# Side-chain swaps in a minibinder against a 7-cyano-7-deazaguanine reductase

A glutamate projects from a helix beside an exposed β-strand, placing a negative charge in the middle of an otherwise largely hydrophobic patch. This site belongs to the target, an NADPH-dependent 7-cyano-7-deazaguanine reductase from the FCB group of bacteria. All structures and binding outcomes described here were computed, and none was measured.

Target sequence: MAADRTDILKTVDNPDRDRDYTISHSTEEFTFLYSLTKQPCFATIDIDYSPAETCIEMMSLKEYLRMYREEAYYFESVTNRLLDDLVSVSAPKEMTVTARFTVRGGISTVVKAKATSD

Starting minibinder: GLSRAEKRKELDELIEELEESFPGDEKWILEIELEGPLPNIIDYLKGIVKEYIGNKKLEKKFEKLRKKVSGNEEFKVSFILKRKR

The two are predicted to dock like this:
């Protein structure tokens, strides 16, 4: 893993841990540096998860997402990093991170990373 | 040169080989959808093979297809990689 930043992510207890439901977060302001060119790259990020014991705390999620601005990634690696970090702190029943990258080099790219618990 | 159908068939065969390089299960998946000019899609896929898998034989297969393709014909591809945690 790259530098550990999961310290920033906080969770709160899930008050409805006995129910199956989905939490969805979306941001159109996600930015990072594309690893090959070191130029800013933009994406819409959707995070959809079914919580188990905990839910991701919103203010910390906002701060966590902002930290990518100065870090370099490929499209797949940034999407996997988002999934891995969020799963690591919240241990959900399942989670999908969908990244819709701004068109680059004439290509429209969507990367969806999904984890399901046992 | 290759017809659109021949380009599609060769591309699909290489994508299948790419998918087989990830023999994980359904617990951790990465789904990728690309739309754009075929040469650019091939360059993207070759980059994944080079940086993510490190399979030089497959990388060379994508390079050979890349050399057979000219123009800006638009393609849309979708594929799934099954990874280990």
């Amino acid at each position: 893993m790259a530098a550990d930043r999961t310290d920033i992510l906080k969770t709160v207890d899930n008050p409805d841990r006995d129910r199956d439901y989905t939490i969805s977060h979306s941001t159109e302001e996600f930015t990072f540096l594309y690893s090959l060119t070191k130029q800013p790259c933009f994406a819409t990020i959707d995070i959809d998860y079914s919580p188990a014991e905990t839910c991701i705390e919103m203010m910390s999620l906002k701060e966590y997402l902002r930290m990518y601005r100065e870090e370099a990634y490929y499209f797949e690696s940034v999407t996997n990093r988002l999934l891995d970090d969020l799963v690591s702190v919240s241990a959900p029943k399942e989670m999908t991170v969908t990244a819709r990258f701004t068109v680059r080099g004439g290509i429209s790219t969507v990367v969806k990373a999904k984890a399901t618990s046992d | 040169g290759l017809s659109r159908a021949e380009k599609r068939k060769e591309l699909d065969e290489l994508i299948e080989e790419l998918e087989e390089s990830f023999p994980g299960d359904e617990k951790w998946i990465l789904e990728i959808e690309l739309e754009g000019p075929l040469p650019n899609i091939i360059d993207y896929l070759k980059g994944i093979v080079k940086e993510y898998i490190g399979n030089k034989k497959l990388e060379k297969k994508f390079e050979k297809l890349r050399k057979k393709v000219s123009g800006n014909e638009e393609f849309k591809v979708s594929f799934i990689l099954k990874r280990k945690r």

The binder's first strand extended the target's sheet, with backbone hydrogen bonds from K27, I29, E31, E33 and E35 to target T116, K114, K112, V110 and S108, respectively. The intervening W28, L30, I32 and L34 lay against the target's strand and helix. The binder's second helix covered the glutamate, E76, while R83 on its second strand reached target N80 and D84.

Each mutant was made from the current lead, initially this design, and compared with it. Swaps always refer to binder residues.

## L34R

The L34R mutant ranked far worse than the starting design. Leucine had rested against target I107 and T109. Arginine still touched I107 and formed a hydrogen bond to T109, but binder P37 lost target G106, N40 lost its bond to the G105 backbone, and Y44 left T109. The long, charged side chain probably unsettled this end of the interface.

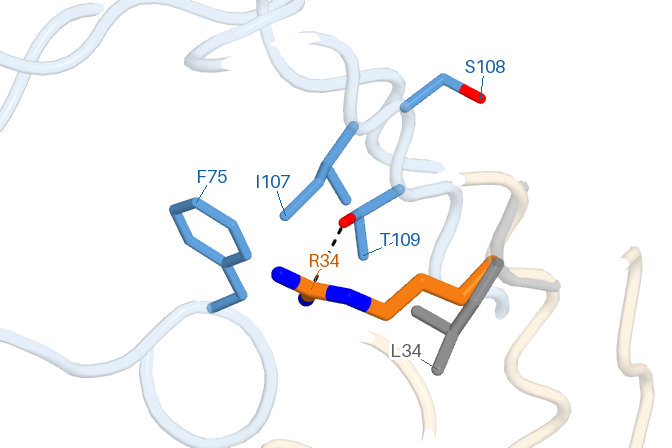
L34R beside target F75, I107, S108 and T109, with the old side chain gray, the new one orange and target residues blue. Throughout, dashed lines are the polar contacts of just the one model drawn; the text follows the consensus of the predictions, so the two can differ.

## K27T

With K27T, in the loop before the first strand, the modelled interaction got weaker. Threonine kept the backbone bond to target T116 but gave up lysine's packing and salt bridge with D118. Binder E31 gained contact with target K112, which apparently did not make up for the lost charge pair.

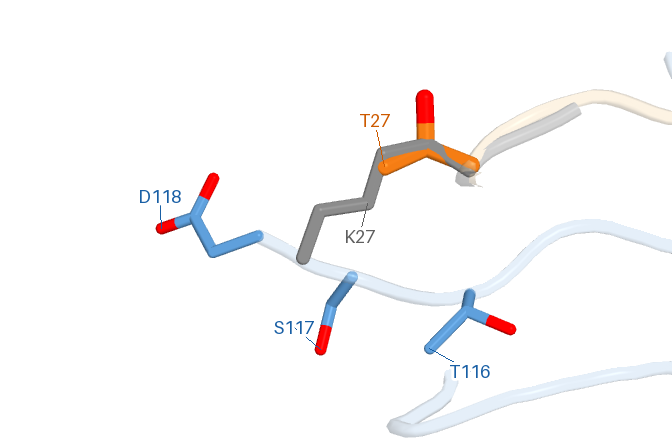
K27T with target T116, S117 and D118.

## E33Q

Swapping E33 for glutamine left the ranking about the same, and the swap was not kept. Both residues bonded to target V110 through the backbone alone, suggesting that the charge mattered little. Binder Y44 lost contact with target T109 at no evident cost.

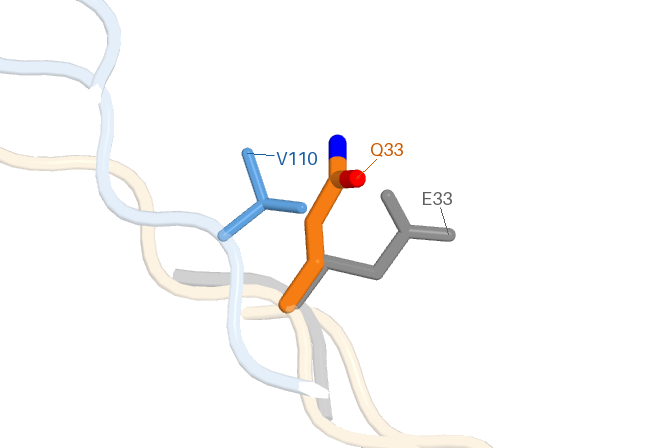
E33Q opposite target V110.

## R83N

R83N made the modelled interaction much weaker. Arginine had lain against target N80, hydrogen-bonded to it and formed a salt bridge with D84. The short, neutral asparagine held no stable contact. Binder K27 also lost its bonds to target T116 and D118, and I29 its packing against K114, so the arginine may have steadied that end of the paired strands.

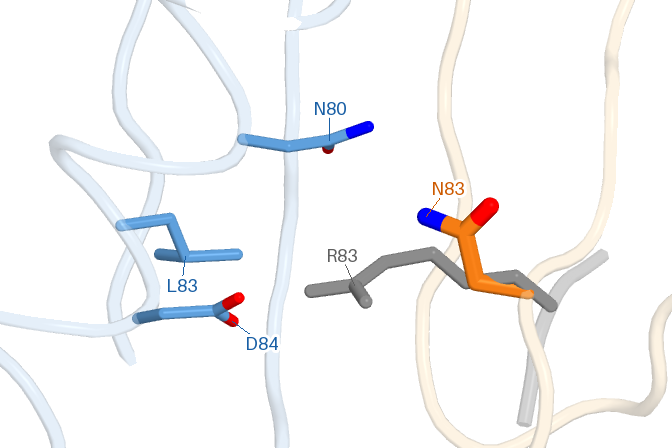
R83N near target N80, L83 and D84.

## L30R

The mutant carrying L30R ranked far worse. Leucine had sat between the target's helix and strand, touching E76, V111 and A113. With arginine, the binder could not be placed reliably, leaving no new contacts to interpret. A bulky, charged group was presumably hard to accommodate in this mostly nonpolar space.

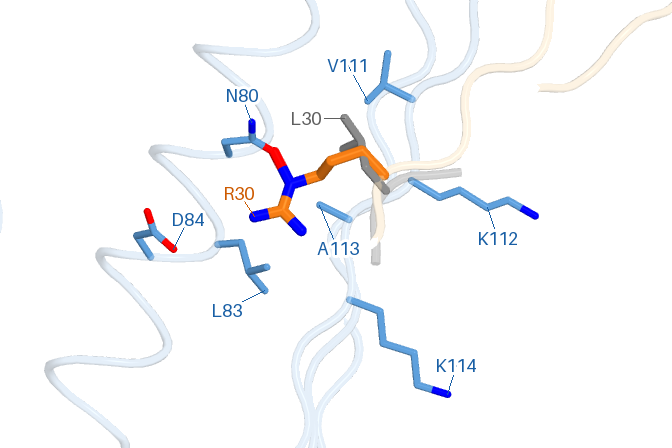
L30R among target N80, L83, D84 and V111 to K114.

## L30P

Proline at the same position, L30P, also ranked far worse and gave no dependable model of the complex. It lacks leucine's reach and constrains the backbone, so it probably both underfilled the space and distorted the pairing strand.

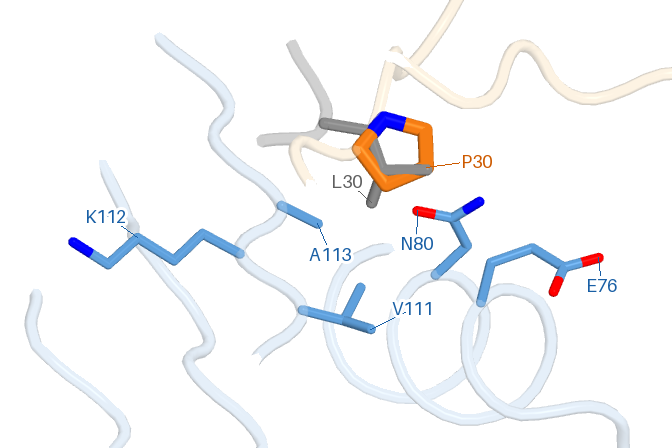
L30P with target E76, N80, V111, K112 and A113.

## I29T

I29T, in the first strand, ranked better and became the current lead. Threonine preserved the backbone bond to target K114 but shed isoleucine's packing against it, while binder E31 gained contact with target K112. That gain had also accompanied K27T, so the contacts did not readily explain the result. Threonine is β-branched like isoleucine but more polar, and may have better suited a position beside a lysine.

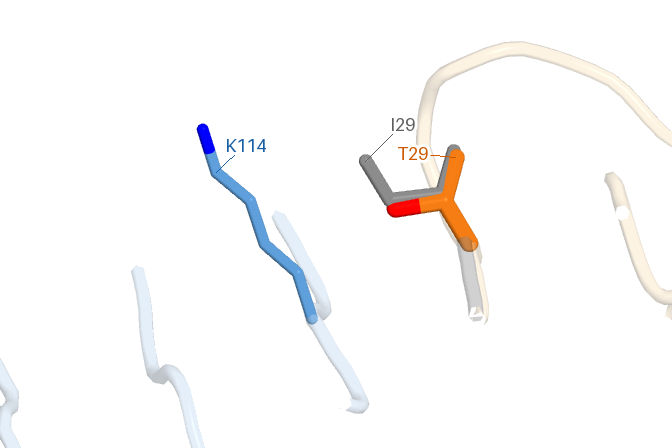
I29T opposite target K114.

## R85K

Adding R85K to the new lead left the modelled interaction essentially unchanged, and arginine was retained. Neither residue at the binder's C-terminus engaged the target consistently. Binder Y44 lost its packing against target E76 without apparent consequence.

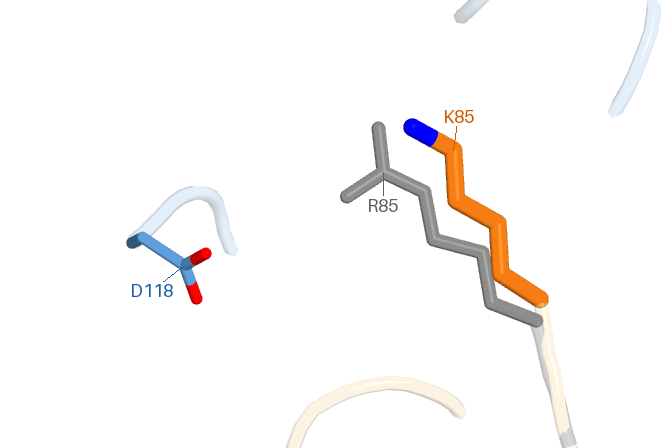
R85K and target D118.

## E31D

The E31D mutant ranked worse than the current lead. Aspartate kept the backbone bond to target K112 but no longer lay against that residue, and binder I32 lost contact with target E76. Since the charge was conserved, the likely causes were aspartate's shorter reach and its poorer fit to β-strands.

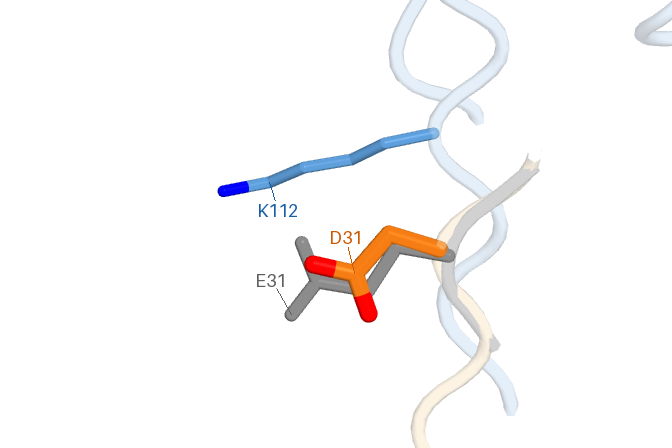
E31D opposite target K112.

## E35P

The modelled interaction became much weaker with E35P. Glutamate had paired through its backbone with target S108, whereas the mutant could not be positioned with any certainty. Proline has no amide hydrogen to donate, and probably broke the pairing at this end of the strand.

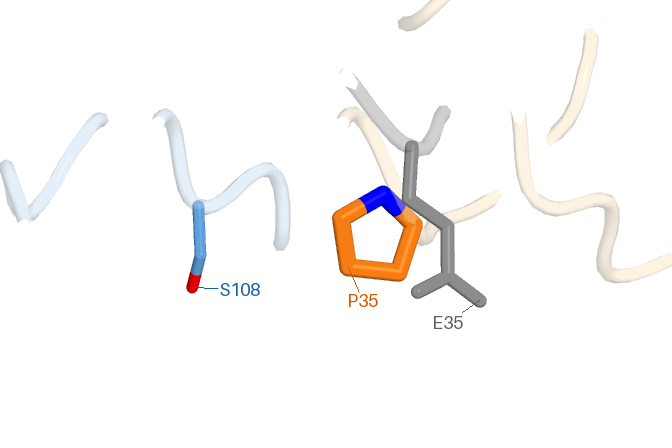
E35P opposite target S108.

## Y52A

Y52A, in the second helix, ranked about level with the current lead and was not adopted. In that lead, tyrosine touched target E76 and hydrogen-bonded to the S77 backbone. Alanine did neither, and binder Y44 and E51 lost contact with target T109 and Y74, respectively. These contacts appeared dispensable, despite the size of the ring removed.

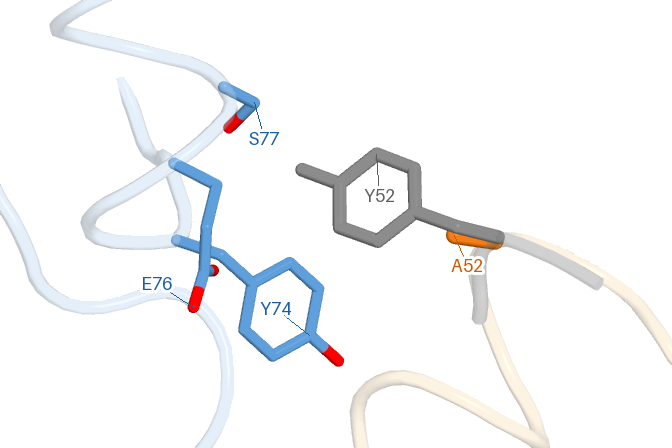
Y52A near target Y74, E76 and S77.

## E33S

E33S made no appreciable difference to the ranking and was set aside. Serine maintained the backbone bond to target V110, suggesting that side-chain length mattered as little here as charge.

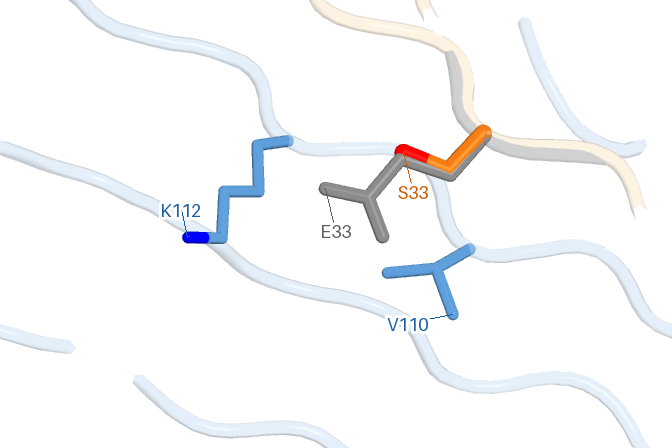
E33S with target V110 and K112.

## L30A

Trimming L30 to alanine made the modelled interaction much weaker. Alanine still touched target A113 but fell short of E76 and V111. Binder E31 also lost its packing against target K112, and Y44 against E76 and T109. Together with the arginine and proline mutants, this implied that the position needed a hydrophobic side chain large enough to span helix and strand.

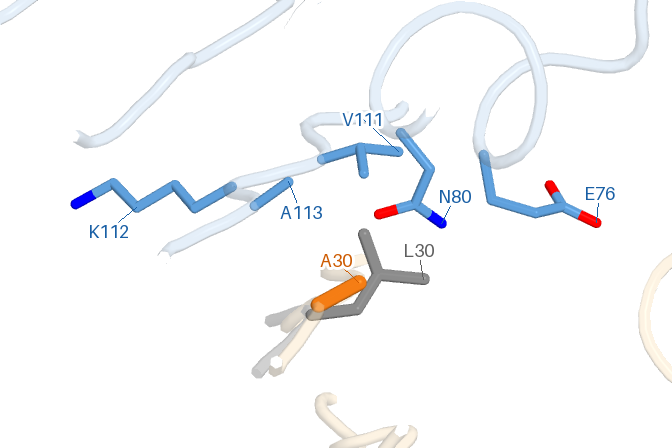
L30A with target E76, N80, V111, K112 and A113.

## E33D

With E33D the ranking again stayed about the same, so glutamate remained. The backbone bond to target V110 persisted, while binder Y52 gained packing against target S77 and Y44 lost it against E76. The shortening that had been costly at position 31 was tolerated here, plausibly because this side chain had no target partner.

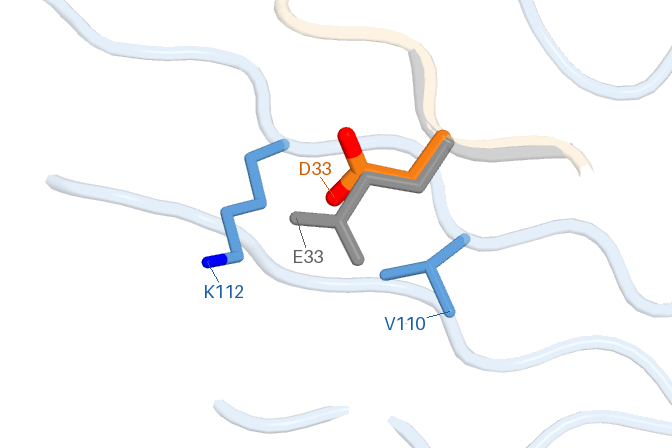
E33D with target V110 and K112.

## R83K

R83K ranked worse than the current lead. Lysine only grazed target N80, reproducing neither arginine's hydrogen bond nor its salt bridge with D84, and binder E51 lost contact with target Y74. The penalty was smaller than with asparagine, so length and charge may have helped, but engaging both partners seemed to require arginine's broad guanidinium group.

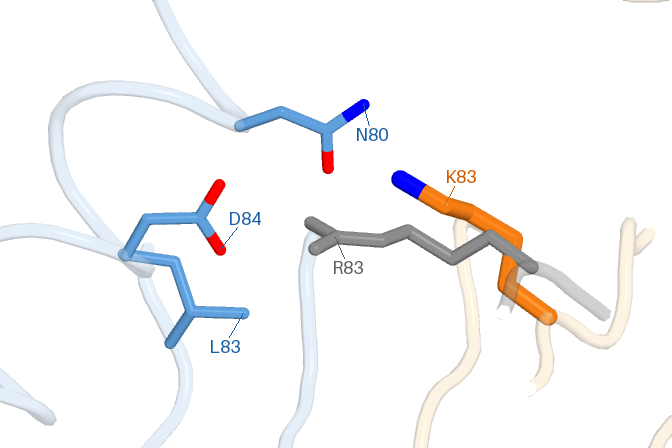
R83K near target N80, L83 and D84.

## G47R

G47R, in the second helix, strengthened the modelled interaction and was carried forward. Glycine had made no lasting contact, whereas arginine lay against target Y74 and formed a salt bridge with E76. Binder L30 gained contact with target N80 and Y52 a hydrogen bond to E76, although E31 lost its packing against K112, and I32 and Y44 theirs against E76. The new charge pair and aromatic contact probably outweighed these losses, and replacing glycine may also have stabilized the helix.

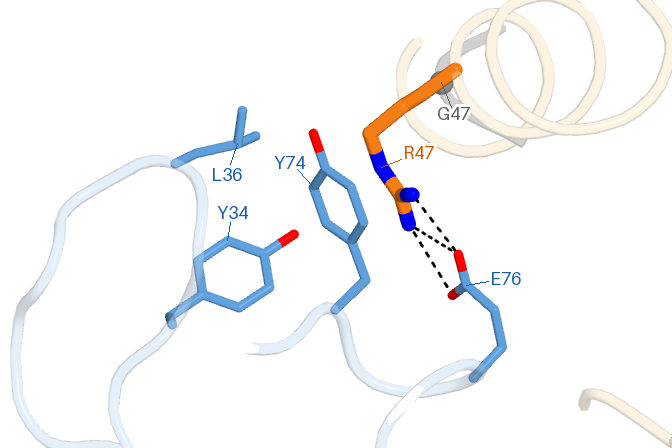
G47R with target Y34, L36, Y74 and E76.

## The I29T/G47R design

The best design overall was I29T/G47R. It ranked far better than the starting design, and its interface was predicted with confidence.

Final sequence: GLSRAEKRKELDELIEELEESFPGDEKWTLEIELEGPLPNIIDYLKRIVKEYIGNKKLEKKFEKLRKKVSGNEEFKVSFILKRKR

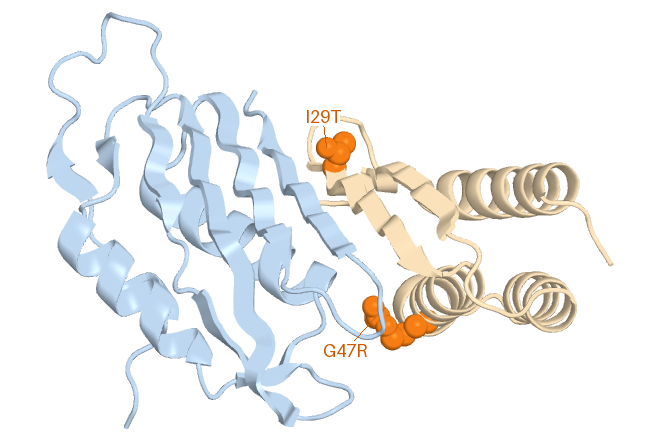
The final complex, with the target pale blue, the binder pale orange and the side chains changed by I29T/G47R as orange spheres.

## What the target wants from a binder

The predictions favored an unbroken binder strand paired with target S108 to T116, presenting hydrophobic side chains toward the neighboring helix. Leucine was preferred at binder position 30, against target V111 and A113, and at 34, against I107 and T109. Binder W28 and I32 shared this face but were not varied. On the other face, threonine outranked isoleucine at 29 and glutamate outranked aspartate at 31. Position 33 accepted every polar residue tried, and the swaps at 52 and 85 made little difference.

Around this core, the models favored positive residues within reach of the target's acids: binder R47 for target E76, R83 for D84 and N80, and K27 for D118. They disfavored proline within the pairing strand, arginine in place of either leucine, a small residue at 30, and shorter substitutes for K27 or R83, including even lysine at 83.